Side-chain changes in a nanobody modelled against a fungal protein-ribulosamine 3-kinase

The starting design is a nanobody that lies across a β-sheet and neighbouring loops of protein-ribulosamine 3-kinase from Sordariomycetidae. All structures and outcomes described here are computational predictions, and none comes from an experiment. Residues are numbered sequentially along each chain, without an antibody numbering scheme.

Target sequence: MSDYCNTYRIEVRLPDGSSQVFFEKEGSGEEGYGCVQSAWMSENATYEFIPEHVPRPVATGTYKSRPDKHFFLAEFVEMIEDDIPREESYMKALAALHSRSMGKSPTGKFGFPVNTRFGNIEQDNTWSESWEEFWTRQMRDFLDKEDAAHNGEPHEELERLRPLFFEKVLPRYLRPLESDGRSVTPCLIHADLWPGNVKYQSDGETVCVYDACAMWAHNEGACGR

Starting nanobody: QVQLQESGGGLVQAGGSLRLSCAASGSIDDINIMGWYRQAPGKQRELLASITSYDITKYADSVKDRFTISRDNAKNTVYLQINSLKPEDTAVYYCNSLDFSYDGPPPDYWGQGTQVTVSS

Predicted structure:
């Protein structure tokens, strides 16, 4: 997913012949640290509300033997590799995440304590009291970073449409959510849910979700793309 | 070198409680997961509870209503409160630590165990 992190499976053989297995994500330098911190903070946040669906976070830090290497560890959850969960199954897990976290943002606002990462793209999670402000800022920041990643050569038609999108389209769809006595209450969202980040656990029934790039958002902001 | 020392075991009547302690001596790194195991005669060692350096706990289903793991980082000590004891809880109880401060396979440390005997 990210160019700045690698993942590993760590198996520890115990004296009784059994094994304890961990998942590790690690990266080097500033970009690796950002990737690791995004993972650590996101998995801890989701584990708090849906621990039955998220591998238990174990640790984060920098290796003493390799001081430029940063890591995040979680317990490994036994999963079924060849069976993609039905949408109903992982939507149930997301509904639990959203309902259990509703109204529990630590600041009461939209955002997150750190900028989380969607692939290689750092998300601007600066706290905002308005859903329209937060989502609009995030979308603009995402598009600016996509332009930079393509050497500043955007498609001409898309450049002509950006002002219309931000000036007319977005306010038309977002502003009513917080007008006429309506309000949006933040809940925690996974923000990167796709088939590669969800699997059935060994019971064939309970899903495991992982690799979140979490934030406090409107629950419909989590809907798949 | 880390040495783990369990204490607090003993003979107790059914329905009673004990608080087991696991004290670490020597240098112990801050990034670890500590656990409590038990082994009854003729049985395999089983994990009962574990706790991370960030106080994130997990319990075996068989004990989650009766046992509580906690840690005191200032004392480098992990505790297991064992309540409503039954004769089938009779076992040697072991403390364990996995150290994640170094790249590669994490070294594991074990104590010598403390005996818990529950009489009817």
């Amino acid at each position: 997913m990210s160019d700045y992190c690698n993942t590993y499976r760590i198996e520890v053989r115990l004296p009784d012949g059994s094994s304890q297995v961990f998942f590790e994500k690690e990266g080097s330098g500033e970009e690796g640290y950002g990737c690791v911190q995004s993972a650590w903070m996101s998995e801890n946040a989701t584990y708090e509300f849906i621990p039955e669906h998220v591998p238990r976070p174990v640790a984060t830090g920098t290796y003493k033997s390799r001081p430029d290497k940063h890591f995040f560890l979680a317990e490994f959850v036994e999963m079924i590799e060849d069976d993609i969960p039905r949408e109903e199954s992982y939507m149930k897990a997301l509904a639990a995440l959203h309902s259990r976290s509703m109204g529990k943002s630590p600041t009461g606002k939209f955002g997150f304590p750190v900028n989380t990462r969607f692939g290689n793209i750092e998300q601007d999670n600066t706290w905002s009291e308005s859903w329209e402000e937060f989502w609009t800022r995030q979308m603009r920041d995402f598009l600016d970073k996509e332009d930079a990643a393509h050497n500043g050569e955007p498609h001409e038609e898309l450049e002509r449409l950006r002002p219309l999108f931000f000036e007319k389209v977005l306010p038309r769809y977002l502003r009513p959510l917080e007008s006429d006595g309506r309000s949006v209450t933040p809940c925690l969202i996974h923000a990167d849910l796709w088939p590669g980040n969800v699997k059935y656990q060994s019971d064939g029934e309970t899903v495991c979700v992982y690799d979140a790039c979490a934030m406090w958002a409107h629950n419909e902001g989590a809907c798949g793309r | 070198q880390v040495q783990l020392q369990e204490s607090g075991g003993g003979l107790v009547q059914a329905g009673g409680s004990l608080r087991l302690s696991c004290a670490a001596s020597g240098s112990i790194d801050d990034i670890n997961i500590m656990g409590w195991y038990r082994q009854a005669p003729g049985k395999q060692r089983e994990l009962l509870a574990s706790i991370t350096s960030y106080d994130i706990t997990k319990y075996a289903d068989s004990v989650k209503d009766r046992f509580t793991i906690s840690r005191d980082n200032a004392k480098n000590t992990v505790y297991l409160q064992i309540n409503s004891l039954k004769p089938e809880d009779t076992a040697v109880y072991y403390c364990n630590s996995l150290d994640f401060s170094y790249d590669g396979p994490p070294p594991d440390y074990w104590g010598q165990g403390t005996q818990v005997t529950v009489s009817s």

The nanobody's CDR2 meets the target from Arg56 to Thr60 and reaches the helical residues Trp40 and Tyr47. CDR3 covers the target's Phe22, Val58 and Leu73 and runs along its loop from Tyr63 to Arg66, while CDR1 touches the target's Lys64 and Phe71. Each variant is compared with the parent sequence, the best design up to that point.

Y102S, in CDR3, is predicted to bind more weakly. The binder's Tyr102 rests against the target's Lys64, whereas serine only grazes Tyr63. The neighbouring binder residue Ser101 also loses its backbone hydrogen bond to Lys64, suggesting that the ring helps hold the two loops together.

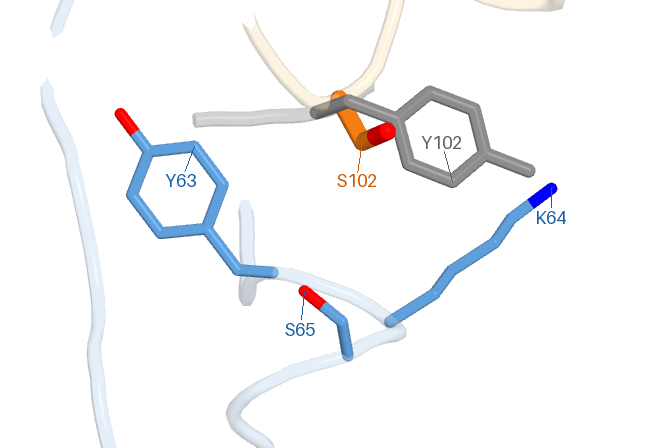
Y102S beside the target's Tyr63, Lys64 and Ser65, with the old side chain gray, the new one orange and target residues blue. Throughout, dashed lines are the polar contacts of just the one model drawn; the discussion ignores those that don't recur across predictions.

With T52K, in CDR2, predicted affinity falls sharply. The binder's Thr52 sits against the target's Val58, and the variant cannot be placed reliably. A long, charged lysine may fit poorly against this nonpolar residue, with the target's positive Arg56 nearby.

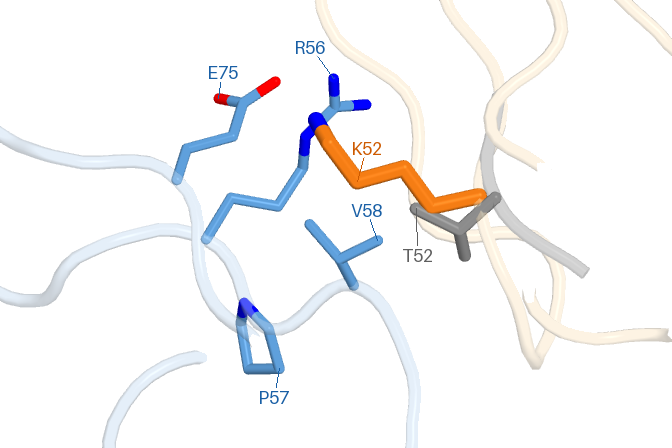
T52K laid onto the parent's pose, with the target's Arg56, Pro57, Val58 and Glu75.

I56V lowers computed binding. The binder's Ile56, in CDR2, lies against the target's Tyr47, Arg56 and Pro57, and its backbone hydrogen-bonds to that arginine. Valine is one carbon smaller and may cover this patch less well, although its binding mode is too uncertain to confirm this.

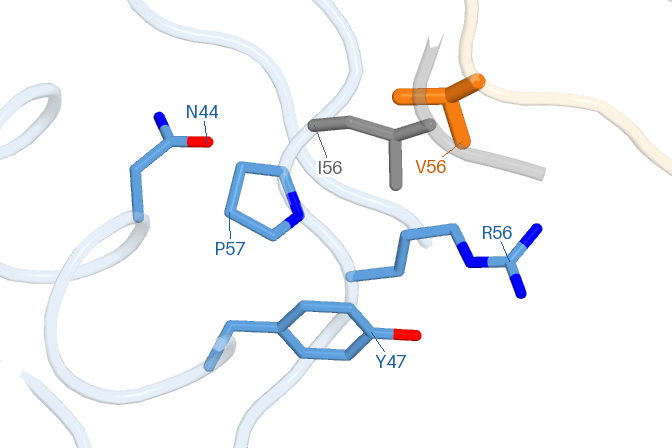
I56V with the target's Asn44, Tyr47, Arg56 and Pro57.

The I51F variant is predicted to bind much worse. The binder's Ile51 only brushes the target's Arg56, and no dependable complex emerges with phenylalanine, so contacts do not explain the result. The ring might disturb the packing that supports CDR2.

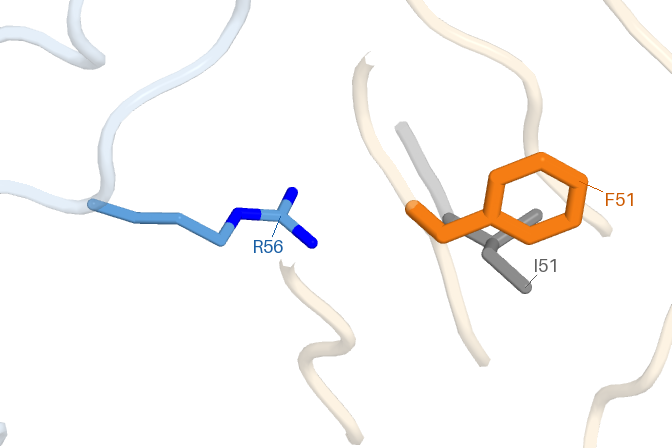
I51F superimposed on the parent's pose, beside the target's Arg56.

Predicted affinity decreases steeply with K58N. The binder's Lys58, in CDR2, lies along the target's Arg56 and forms a salt bridge with Glu75. The variant's placement is uncertain, but a short, neutral asparagine cannot supply that charge pairing.

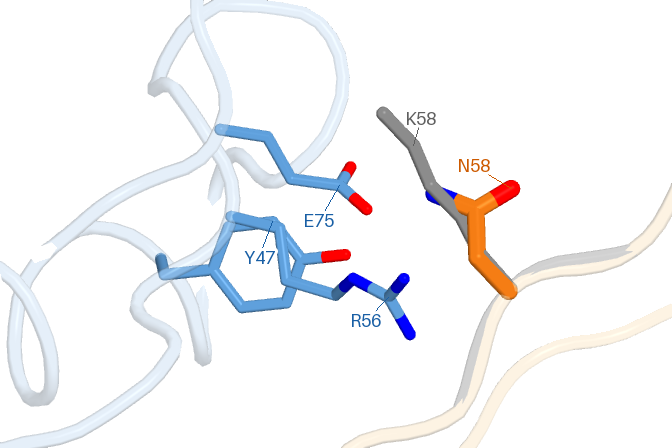
K58N overlaid on the parent's pose, with the target's Tyr47, Arg56 and Glu75.

I56L is predicted to bind more weakly. Leucine keeps the backbone hydrogen bond to the target's Arg56 but gives up isoleucine's side-chain contacts with Tyr47, Arg56 and Pro57. Since the two are isomers, shape appears to matter here beyond hydrophobicity.

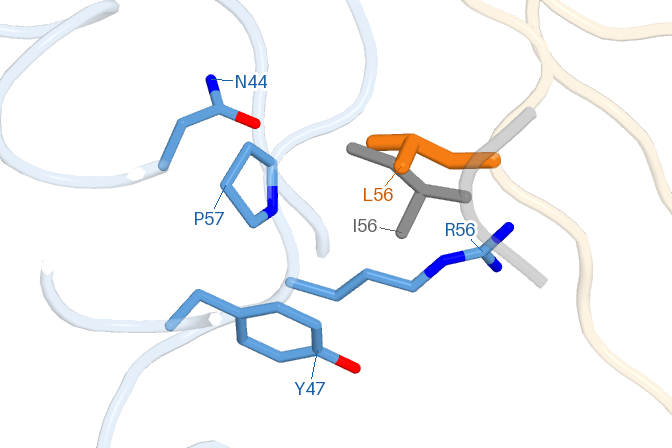
I56L with the target's Asn44, Tyr47, Arg56 and Pro57.

For P106E, computed binding goes down substantially. The binder's Pro106, in CDR3, rests on the target's Val12, and the variant finds no convincing orientation. Glutamate would bring charge to a nonpolar contact and remove proline's backbone constraint, either of which could be costly.

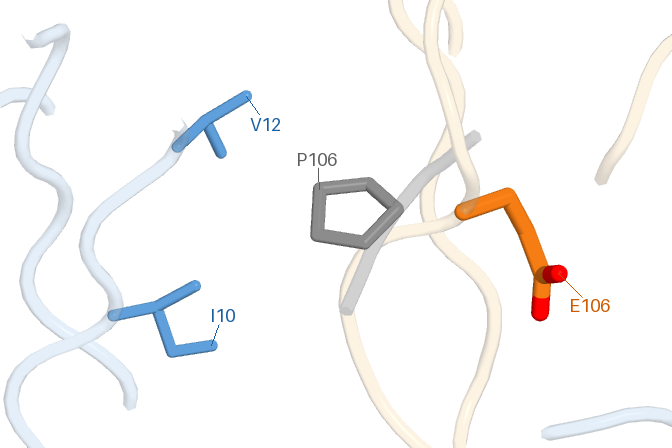
P106E placed on the parent's pose, with the target's Ile10 and Val12.

With S50D, predicted affinity rises. The binder's Ser50, in CDR2, hydrogen-bonds to the target's Arg56, and aspartate forms a salt bridge instead, which apparently outweighs its closeness to the target's negative Glu75. The binder's Lys58 now also lies against Glu75, and its Ile33 meets Phe22 and Val58, though those Ile33 contacts also arise with Y102S and I56L. S50D is carried into the parent sequence.

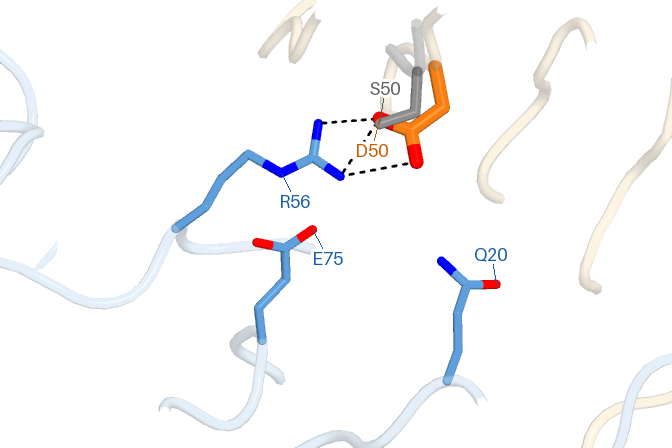
S50D with the target's Gln20, Arg56 and Glu75.

Y102L is predicted to bind far more weakly. In this parent the binder's Tyr102 touches the target's Lys64 and Ser65, while leucine keeps no persistent contact. The backbone bond from the binder's Ser101 to Lys64 disappears again, so an aliphatic side chain seems unable to stand in for the ring.

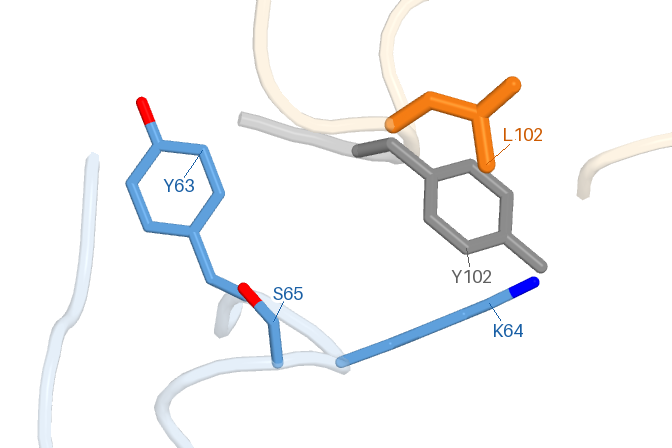
Y102L with the target's Tyr63, Lys64 and Ser65.

Predicted affinity decreases with Y54D. The binder's Tyr54, in CDR2, contacts the target's Trp40 and Ala59 and hydrogen-bonds to the Thr60 backbone. Aspartate retains only Trp40. In CDR1, Asp29 loses its salt bridge to the target's Lys64 and Ile31 leaves Phe71, which suggests that the tyrosine helps position the neighbouring loop.

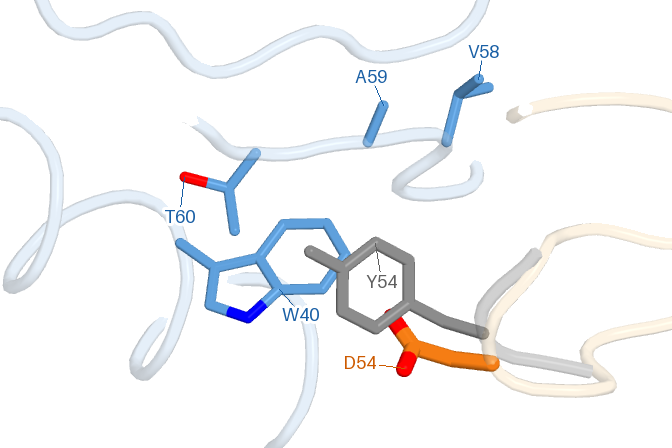
Y54D with the target's Trp40, Val58, Ala59 and Thr60.

I56R leaves computed binding essentially unchanged. Like isoleucine, the new arginine contacts the target's Tyr47 and Arg56 and keeps the backbone hydrogen bond. It loses the target's Pro57 but adds a hydrogen bond to Asn44 and a salt bridge to Glu48. Its long stem and charged tip may together compensate for the lost fit, and the parent keeps isoleucine.

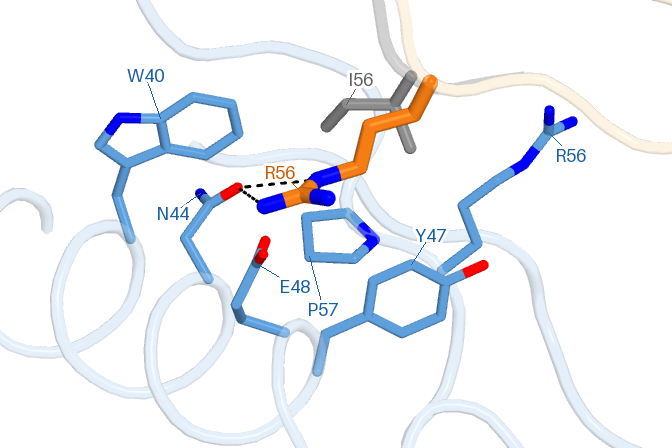
I56R with the target's Trp40, Asn44, Tyr47, Glu48, Arg56 and Pro57.

Y54R is predicted to bind worse. Arginine reaches the target's Trp40 and Asn44, but lacks tyrosine's contact with Ala59 and bond to Thr60. The same CDR1 contacts are lost as with aspartate. With both charges disfavoured, the position probably depends on tyrosine's shape and hydrogen bonding.

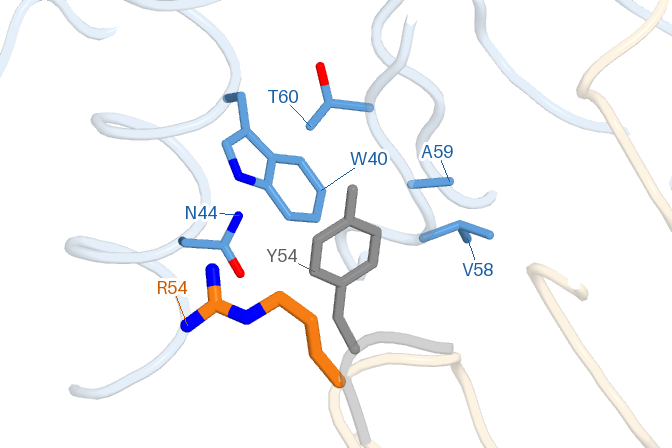
Y54R with the target's Trp40, Asn44, Val58, Ala59 and Thr60.

S101D brings a large fall in predicted affinity. The binder's Ser101 nestles against the target's Lys64, and their backbones are hydrogen-bonded. Aspartate might seem a natural partner for lysine, yet it makes no lasting target contact. The close backbone approach appears to count for more than charge complementarity.

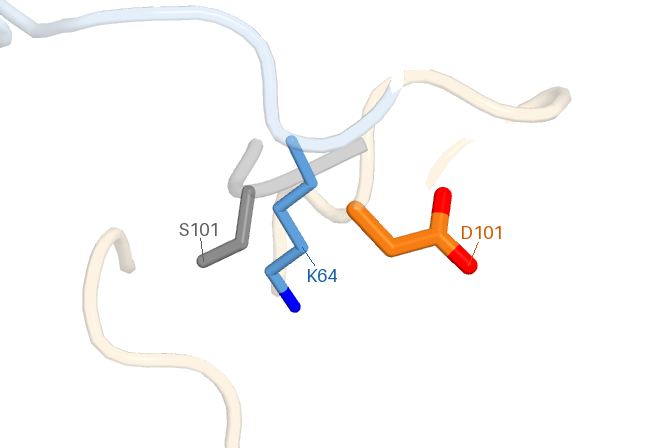
S101D beside the target's Lys64.

With D50F, computed binding drops markedly. The binder's Asp50 pairs with the target's Arg56, and the phenylalanine variant has no trustworthy placement. The ring removes the salt bridge and is probably too bulky for this polar site.

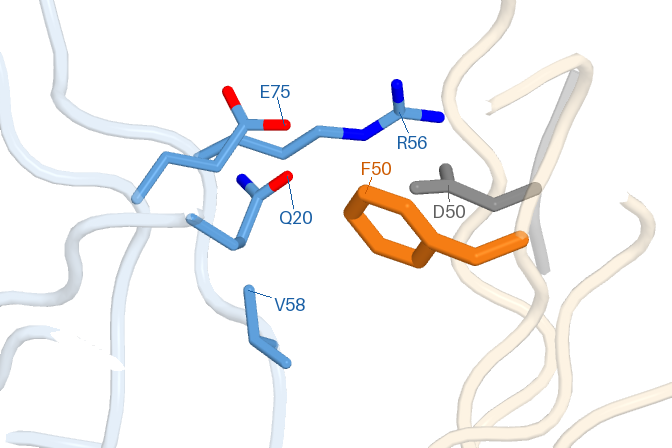
D50F laid onto the parent's pose, with the target's Gln20, Arg56, Val58 and Glu75.

The Y102R variant is predicted to bind much more weakly. Arginine loses tyrosine's hold on the target's Lys64 and Ser65, and the binder's Ser101 and Asp29 lose their bonds to Lys64. Charge repulsion may contribute, but neutral serine and leucine also fare poorly, pointing to the missing tyrosine as the shared cause.

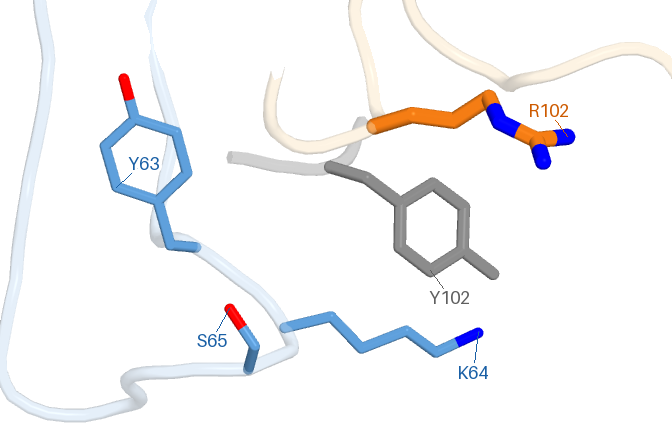
Y102R with the target's Tyr63, Lys64 and Ser65.

Predicted affinity increases with D108Q. The binder's Asp108, in CDR3, only skims the target's Leu14 and Pro15, whereas glutamine hydrogen-bonds to the backbone of Arg13. Its extra length and amide donor plausibly suit this stretch of strand, although the binder's Tyr102 loses contact with Ser65. D108Q joins S50D in the parent sequence.

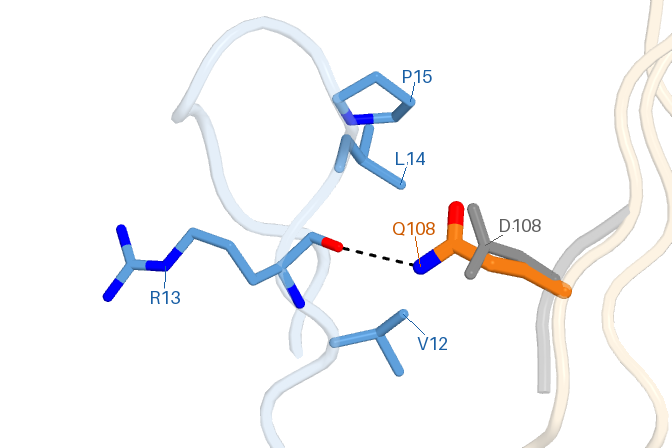
D108Q with the target's Val12, Arg13, Leu14 and Pro15.

D50Q is predicted to bind worse. Glutamine exchanges aspartate's salt bridge to the target's Arg56 for a hydrogen bond to Gln20. Nearby contacts rearrange, and the binder's Tyr54, Ile56 and Asp103 lose hydrogen bonds to the target. A short, negative side chain seems to seat CDR2 best.

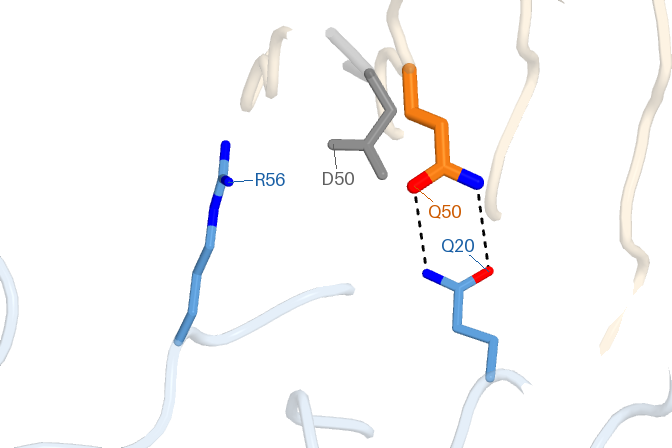
D50Q with the target's Gln20 and Arg56.

The best design overall is S50D+D108Q. It is predicted to bind far more tightly than the starting nanobody, although its modelled interface is only moderately certain.

Final nanobody: QVQLQESGGGLVQAGGSLRLSCAASGSIDDINIMGWYRQAPGKQRELLADITSYDITKYADSVKDRFTISRDNAKNTVYLQINSLKPEDTAVYYCNSLDFSYDGPPPQYWGQGTQVTVSS

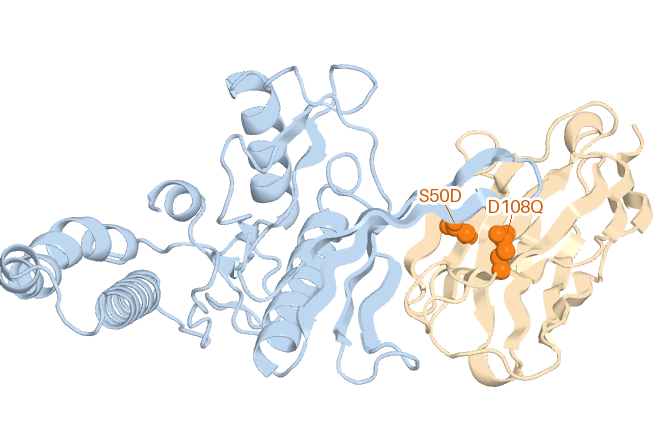
The final complex, with the target pale blue, the binder pale orange and the side chains that differ from the start as orange spheres.

The predictions favor a binder whose CDR2 complements the target's Arg56 and Glu75, with aspartate at position 50 and lysine at 58. Around this pair they favor the compact Thr52 against the target's Val58, isoleucine at 51, and Tyr54 spanning the target's Trp40 to Thr60. Binder position 56 accepts isoleucine or arginine, but is less suited to valine or leucine.

In CDR3, the predictions favor Ser101 and Tyr102 against the target's Lys64, Pro106 on its Val12, and Gln108 bonding to its Arg13 backbone. The binder's Leu98 and Phe100 on the target's Phe22, and its Asp103 paired with Arg66, persist in the final model but remain untested. The changes to avoid are bulky rings at binder positions 50 and 51, loss of the lysine at 58 or either interface tyrosine, and the charged replacements tried at 52, 101 and 106.